Reshaping a minibinder for an archaeal response regulator

The binder covers a patch of helices and loops where aromatic and other nonpolar side chains lie among arginines and glutamates. That surface belongs to a response regulator with CheY-like receiver, AAA-type ATPase and DNA-binding domains from Candidatus Nitrososphaera evergladensis, and the sequence used may be just one domain.

Target: MVTRAPRRTAFQGRPRLLVVDDEEDILDVIEEMLKSNNPPIQVDTFTDPERALKHFRDKREGYYSVVLSDVRMPRMSGFVFAREIRNLSHKVKIIMMSAFEMNKNEFDSVWPMLHISEFVSKPFTRDQLVRAVTKYMDMGDTSATAGKDDESMYLS

Starting binder, 65 residues: MTREERKEMIEFYLYQFKKFIKESAPEMTEEERKELEEHFQKVIEKYKKELGAEEFEKIEKKLEL

Modelled complex:
């Protein structure tokens, strides 16, 4: 029985973002906005939500701290995609991009199971996108148990 | 938000929820499906009350609710 927690391991010291939007041009713009940030924000982009789900599933917990998804995608809507992400991780932060200006309280009453962190209205500026993403990225890349006895038993 | 934009958003939510139920059904127990459908009916009634029966009828017919 192992009673000692391992030291905290920072993955490159950089949190990662998963982005899904069926419009490749939108992904190109998002990628440019985020990678040109100082510091650069690491991003993996997908046009196909099923491929994004497979990729997300193949990574360790915490590899992605934020998932950014368009709402309107063919064959699998962003809401179904968000449900599938929630089935895999209750901790990851999910941000939705929408042409509609969304009321979060109303959305949560309709979709209580999704736990969406924020909505970003299209069209958005670089500042709007970076603010939304960075607001949530600090929460997923640091182990609270690094350098201590096992985490679930030790912290208040 | 204009009234027309509001109706479009309501239609979008109901369409997406109906699609969500359909696509999730194979993975759900009968009890889970029933609970989700009951929630959907409450959402439908909420928006029907907001828009009124006449305007909501157009959405209802279009989405086959």

All structures and effects on binding here are computed from predicted interfaces, not measured. Each candidate changes binder residues in the baseline, the best design so far, and is compared with it. Initially, the binder's first helix runs from the target's Phe100 past Phe79 and Trp111 to Arg83, while its second helix meets Glu106 and Val110.

What does Met9→Phe/Gln16→Glu/Phe17→Thr do in the first helix?

Result: Predicted binding is much stronger, and this becomes the baseline. Met9 touched only the target's Phe100, whereas Phe9 also reaches Val71 and Met102. Glu16 preserves the hydrogen bond to the target's Ser77, and Thr17 still sits against Val110 and Trp111 while adding a hydrogen bond to the latter. The binder shifts, bringing its Phe20 and Leu36 onto Pro112 and losing, among other contacts, the salt bridge from its Arg6 to Glu106. Better nonpolar coverage and the new hydrogen bond may both help, but their shares cannot be separated.

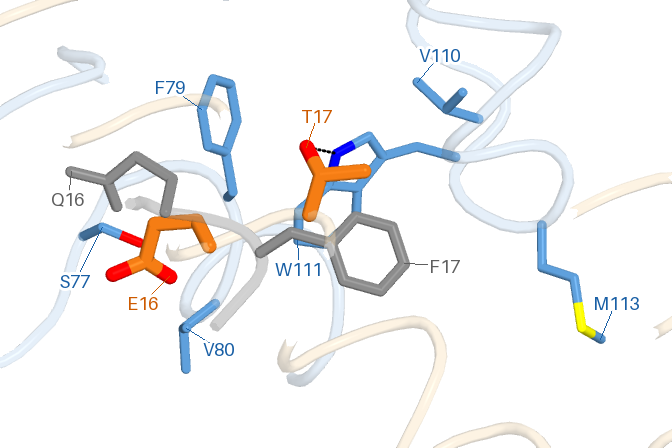
Gln16→Glu and Phe17→Thr near Ser77, Phe79, Val110 and Trp111, with old side chains gray, new ones orange and target residues blue. Each close-up shows one of several predicted models, with close polar atoms joined by dashes; the text goes by what most predictions agree on, which may be fewer bonds.

How does Phe12→Leu/Glu23→Tyr/Leu36→Val fare?

Result: The calculation strongly disfavors it. Phe12 nestles among the target's Val71, Arg72, Ser77 and Phe79, a site the smaller leucine only grazes. Tyr23 rests on the target's Arg83 but cannot replace glutamate's salt bridge, while Val36 keeps leucine's partners. The losses at 12 and 23 are the likelier causes.

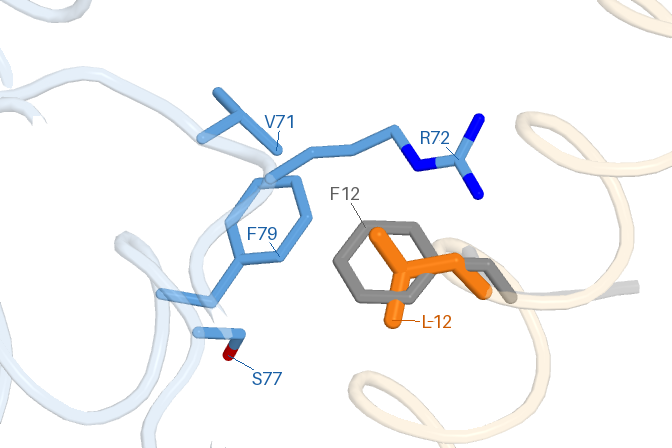
Phe12→Leu beside the target's Val71, Arg72, Ser77 and Phe79.

What happens with Leu36→Ile/Lys46→Gly in the second helix?

Result: Predicted binding is about the same, so the baseline stays. Ile36 holds the target's Pro112 but lets go of Val110, and glycine gives up Lys46's salt bridge to Glu106. That bridge seems dispensable, perhaps because water competes well for exposed charges.

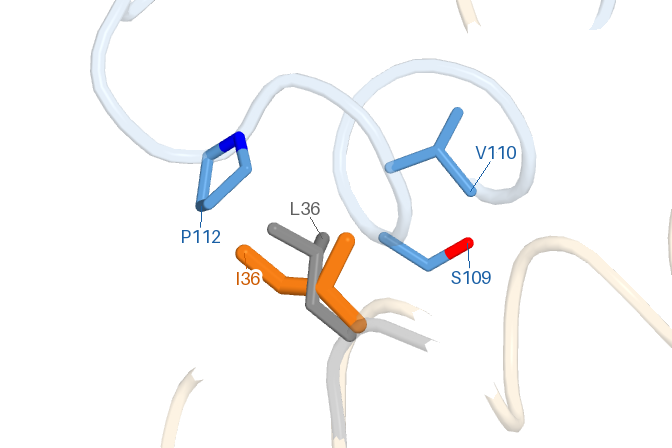
Leu36→Ile near the target's Ser109, Val110 and Pro112.

And Glu16→Asn/Glu23→Asp/Val43→Arg?

Result: This is expected to be a far weaker binder, and it finds no reliable placement. In the baseline, Glu16 bonds to the target's Ser77, Glu23 pairs with Arg83, and Val43 leans on Glu106. The shorter side chains may fall short of their partners, or arginine may crowd the second helix, but no dependable contacts remain to test either idea.

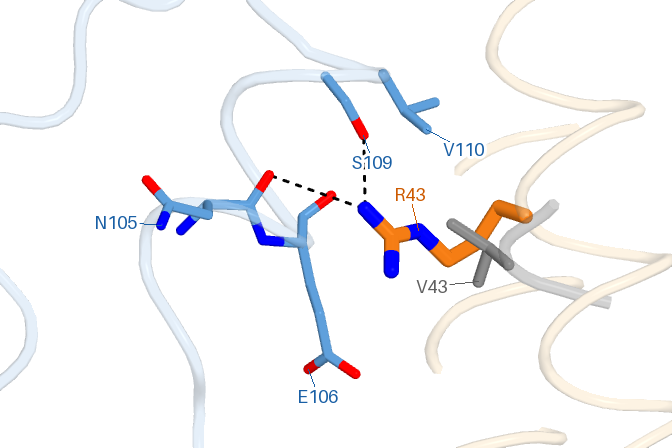
Val43→Arg near the target's Glu106, Ser109 and Val110.

What comes of Met1→Tyr/Phe9→Leu/Tyr47→Glu?

Result: The changes are predicted to diminish binding sharply, leaving the binder's position uncertain. Met1 and Phe9 both lay against the target's Phe100, and Tyr47 brushed Glu106. A glutamate near Glu106 could be repelled, though the disturbance around Phe100 might matter as much.

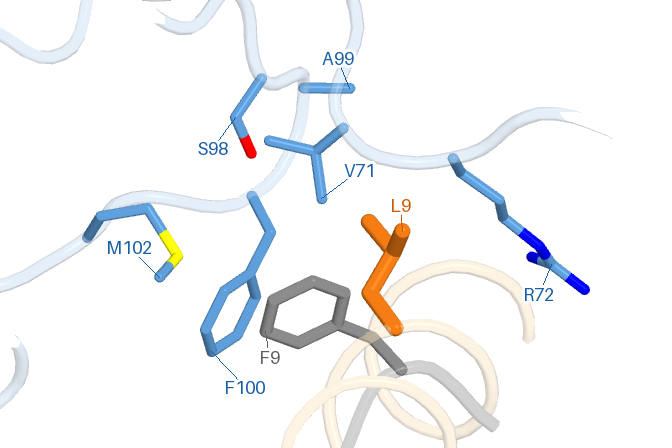
Phe9→Leu near the target's Val71, Phe100 and Met102.

How does the first helix respond to Phe9→Leu/Phe20→Val?

Result: Affinity is expected to fall steeply. Leu9 retains the target's Phe100 but loses Val71 and Met102. Val20 still meets Arg83 and Trp111, but Pro112 slips away from both it and the binder's Leu36. Thinning the contact at both ends of the helix at once may be the trouble.

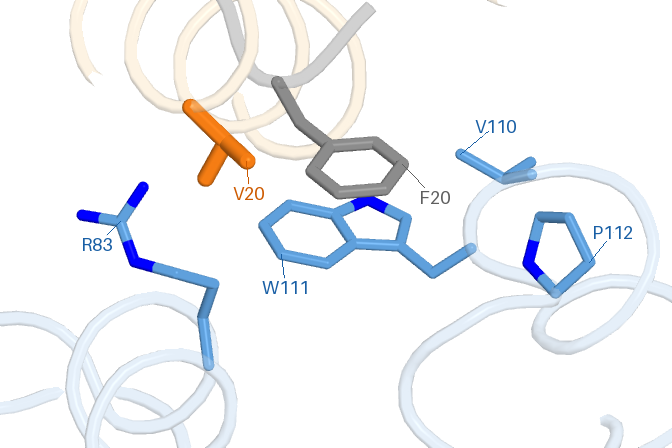
Phe20→Val beside the target's Arg83, Trp111 and Pro112.

What is the effect of Glu23→Leu/Ser24→Ala/Phe40→Met?

Result: Predicted binding is much weaker. None of the new residues keeps steady contact with the target, and the binder's Leu36 leaves Pro112. Ser24 and Phe40 hardly reached the target before, so the lost bridge from Glu23 to Arg83 is the clearest suspect, although replacing Phe40 could also unsettle the binder's own fold.

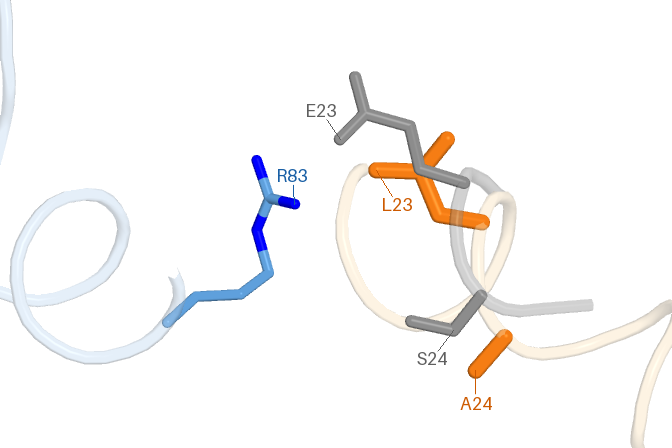
Glu23→Leu and Ser24→Ala near the target's Arg83.

Where does Arg6→His/Phe12→Tyr/Glu23→Arg lead?

Result: It is disfavored by the calculation. His6 gains the target's Phe100, and Tyr12 hydrogen bonds to the backbone of Val71, but its ring no longer lies against Ser77 and Phe79. Arg23 puts a positive charge beside the target's Arg83, turning an attraction into a probable repulsion.

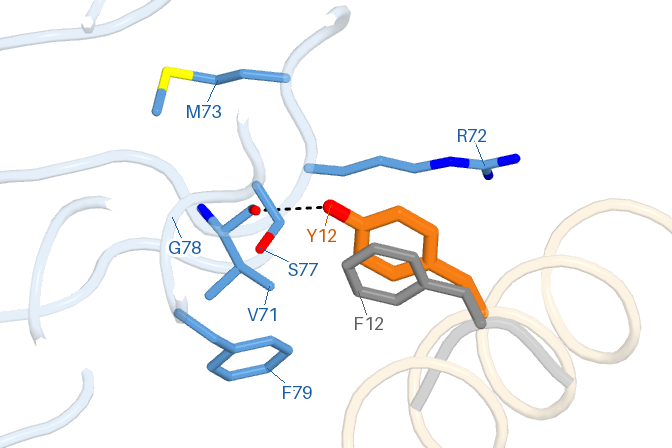
Phe12→Tyr among the target's Val71, Arg72, Ser77 and Phe79.

What about Glu8→Asp/Lys22→Glu?

Result: The pair is predicted to boost binding and joins the baseline. Glu8 only skimmed the target's Arg72, while the shorter Asp8 forms a salt bridge with it. Position 22 has no lasting target contact before or after. The bridge is the visible explanation, though the added negative charge at 22 could contribute indirectly.

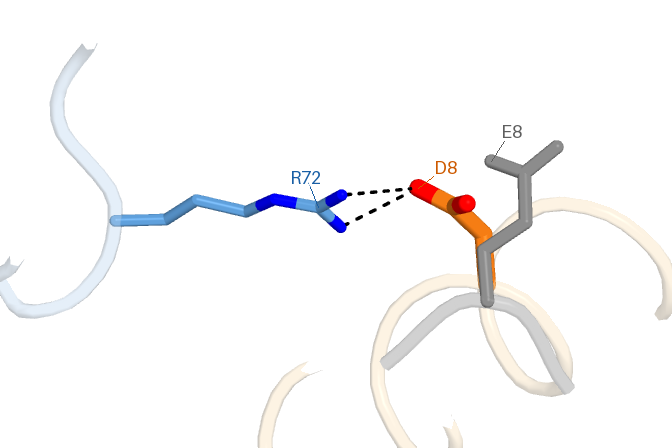
Glu8→Asp next to the target's Arg72.

How is Tyr13→Trp/Leu36→Asp received?

Result: The candidate is expected to reduce affinity greatly and has no trustworthy bound arrangement. Tyr13 fitted against the target's Phe79, Met102 and Phe107 while hydrogen bonding to Glu106, and Leu36 covered Val110 and Pro112. Tryptophan may be too bulky for the first site, and aspartate's charge ill suited to the second.

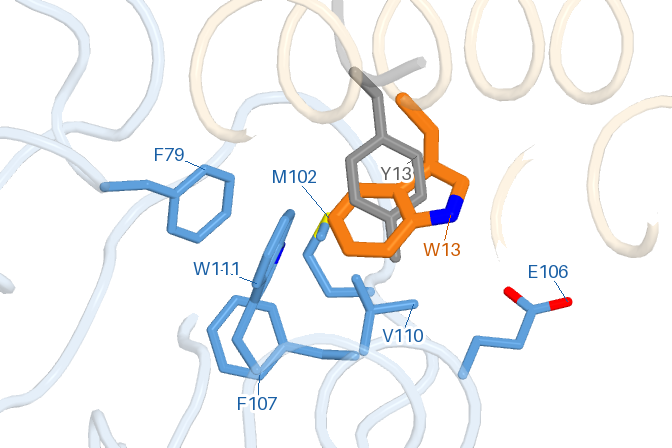
Tyr13→Trp among the target's Phe79, Met102, Glu106 and Phe107.

What follows from Phe9→Leu/Phe12→Glu?

Result: The calculation heavily disfavors this pair. Leu9 again reaches only the target's Phe100. Glu12 makes a salt bridge to Arg72 but abandons Val71, Ser77 and Phe79. A charge pair appears to be poor compensation for the surface the two rings covered.

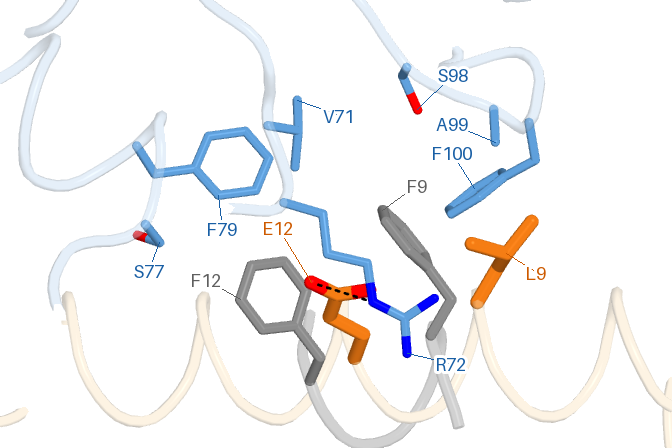
Phe9→Leu and Phe12→Glu near the target's Val71, Arg72, Phe79 and Phe100.

Does Phe9→Met/Ile10→Val make a difference?

Result: Expected affinity is essentially unchanged, and the baseline is kept. Met9 trades the target's Val71 and Met102 for Arg72 while staying on Phe100. Val10 touches Phe100 as isoleucine did, and the binder's Tyr13 now reaches it too. An aromatic ring at 9 therefore looks optional.

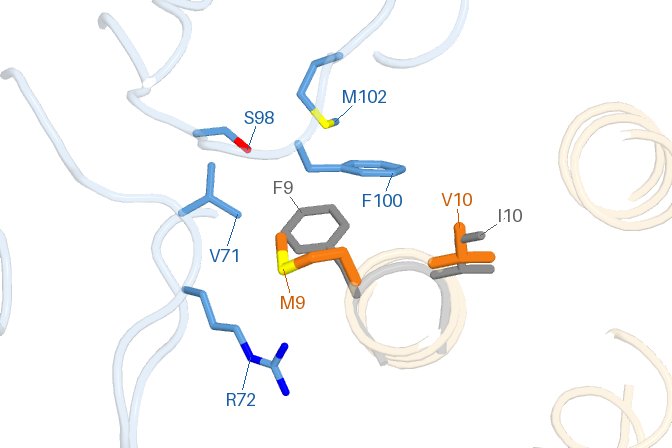
Phe9→Met and Ile10→Val near the target's Val71, Arg72, Phe100 and Met102.

How does Arg6→Leu/Phe20→Ile compare?

Result: It is expected to bind about as well as the baseline and is not adopted. Leu6 takes over arginine's contact with the target's Phe100. Ile20 keeps Arg83 and Trp111 while losing Pro112 and Met113, which suggests that position 20 need not reach those outer residues. The earlier setback with the similar Val20 may thus owe something to its companion, Leu9.

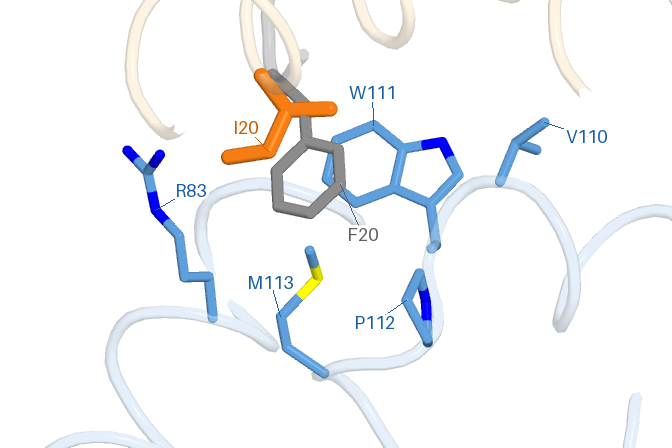
Phe20→Ile beside the target's Arg83, Trp111, Pro112 and Met113.

What does Arg6→Lys/Phe20→Tyr bring?

Result: It is favored by the calculation and becomes the baseline. Lys6 stays on the target's Phe100, and Tyr20 lies against Arg83 and Trp111, releasing Pro112 and Met113. The binder's His39 gains a hydrogen bond to the backbone of Ser109. That bond may help, as may a more polar ring beside arginine, but the contacts do not single out either change.

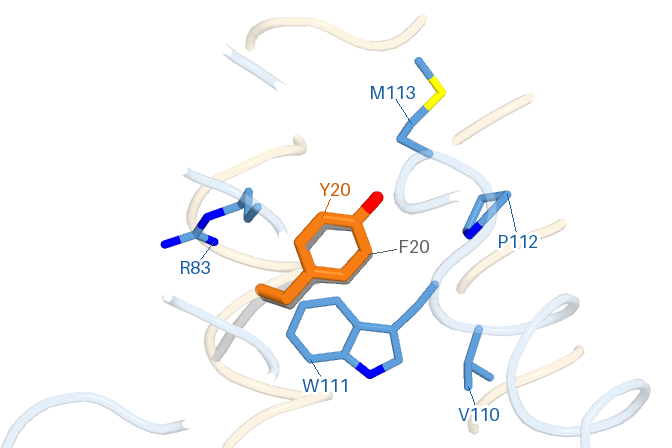
Phe20→Tyr beside the target's Arg83, Trp111, Pro112 and Met113.

What is the answer for Glu16→Met/Tyr47→Leu?

Result: Predicted binding is far weaker, with no convincing placement on the target. Glu16 hydrogen bonded to the target's Ser77, and Tyr47 by now bonded to Glu106 while touching Phe100. The nonpolar replacements cannot reproduce those bonds, which plausibly helped set the helices in position.

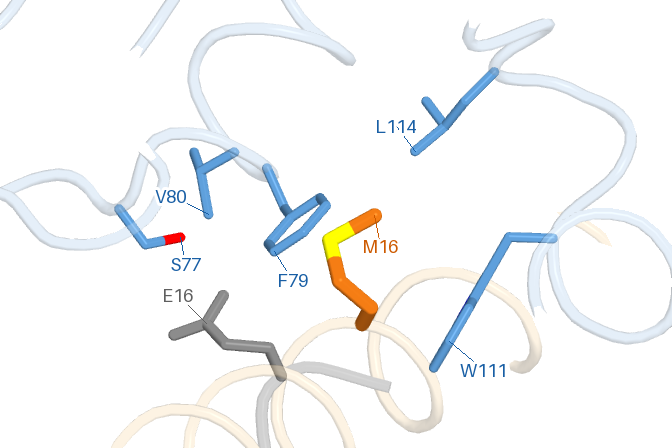
Glu16→Met near the target's Ser77, Phe79 and Trp111.

How does Phe12→Ile/Phe40→Lys turn out?

Result: A large loss of affinity is expected, and the bound position is again unresolved. Isoleucine lacks the flat ring that spanned the target's site from Val71 to Phe79. Phe40 made only glancing contact with Val110, so any harm from lysine may arise within the binder itself.

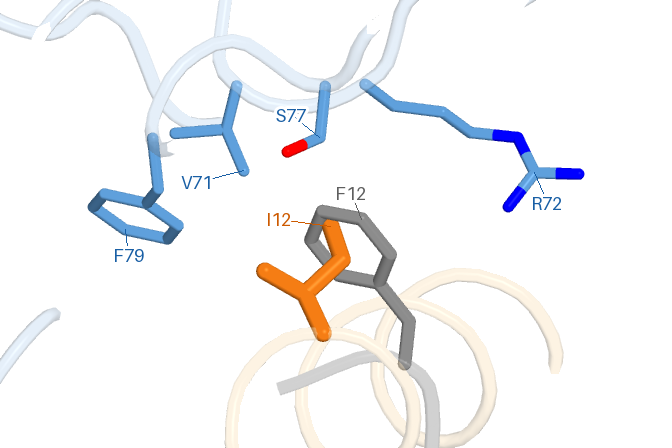
Phe12→Ile beside the target's Val71, Arg72, Ser77 and Phe79.

What happens on making Lys6→Phe/His39→Ile/Lys46→Asn?

Result: This is expected to be a much weaker binder. Phe6 still meets the target's Phe100, but Ile39 cannot hydrogen bond to the Ser109 backbone, Asn46 loses the bridge to Glu106, and the binder's Leu36 leaves Pro112. Since glycine at 46 was tolerated earlier, suspicion falls more on the other changes, particularly the loss of His39.

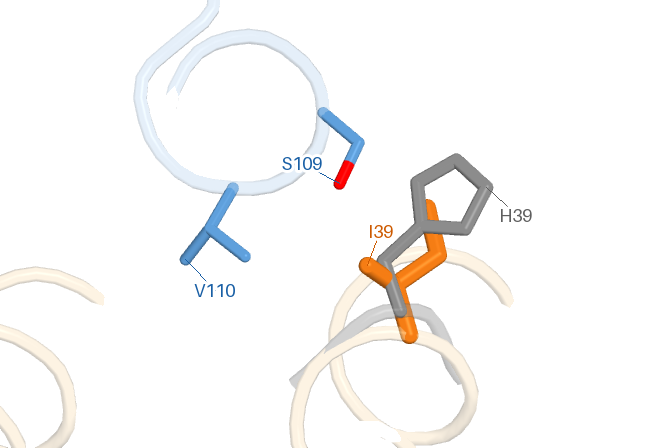
His39→Ile next to the target's Ser109 and Val110.

And what of Phe9→Ala/Tyr20→His?

Result: Predicted binding holds roughly level, so the baseline stands. Ala9 touches only the target's Phe100, while His20 stays on Trp111 and hydrogen bonds to Arg83. The binder's Lys6 loses Phe100, and its Tyr47 loses the bond to Glu106. The new bond may offset these losses. Still, with alanine tolerated, small size alone cannot explain the poor showing of the Leu9 candidates.

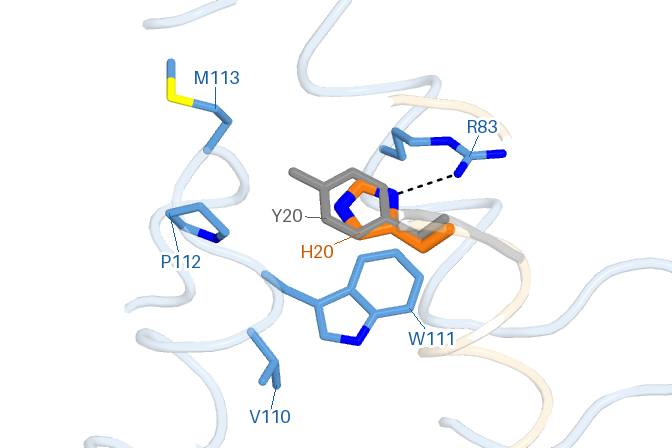
Tyr20→His beside the target's Arg83 and Trp111.

The best design overall carries Arg6→Lys/Glu8→Asp/Met9→Phe/Gln16→Glu/Phe17→Thr/Phe20→Tyr/Lys22→Glu. Its interface is confidently modelled, and its predicted binding is much stronger than the starting binder's.

Final binder: MTREEKKDFIEFYLYETKKYIEESAPEMTEEERKELEEHFQKVIEKYKKELGAEEFEKIEKKLEL

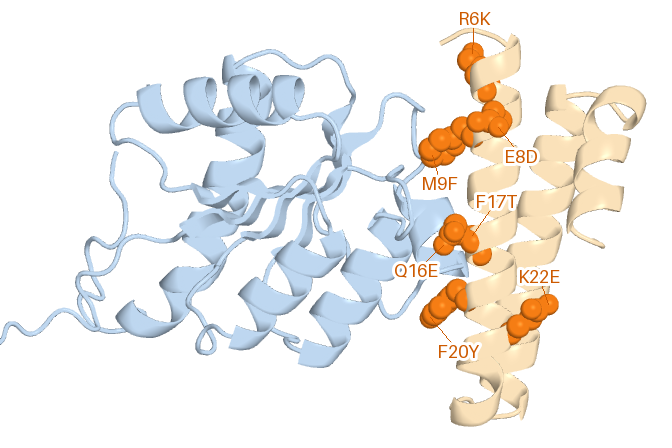
The whole final complex, with the target pale blue, the binder pale orange and side chains that differ from the start as orange spheres.

What does this target want from a binder? Changes always came in groups, so each preference is an inference. The predictions favor an aromatic center on the binder's first helix: Phe12 between the target's Val71 and Phe79, and Tyr13 against Phe79, Met102 and Phe107. Beside them, Glu16 and Thr17 offer hydrogen bonds to the target's Ser77 and Trp111. Acidic Asp8 and Glu23 flank this center, pairing with the target's Arg72 and Arg83. On the second helix, the predictions favor a nonpolar residue at 36 over Pro112 and His39 bonding to the Ser109 backbone, with Tyr47 retained near Phe100 and Glu106.

There is more freedom at binder position 9, which accepts phenylalanine, methionine or alanine, and at 20, where tyrosine features in the best design but isoleucine and histidine are tolerated. Lys46 appears expendable. The predictions argue against replacing Phe12, Glu16 or Glu23, enlarging Tyr13, using leucine at 9, putting a charge at 36, or facing the target's Arg83 with another positive side chain.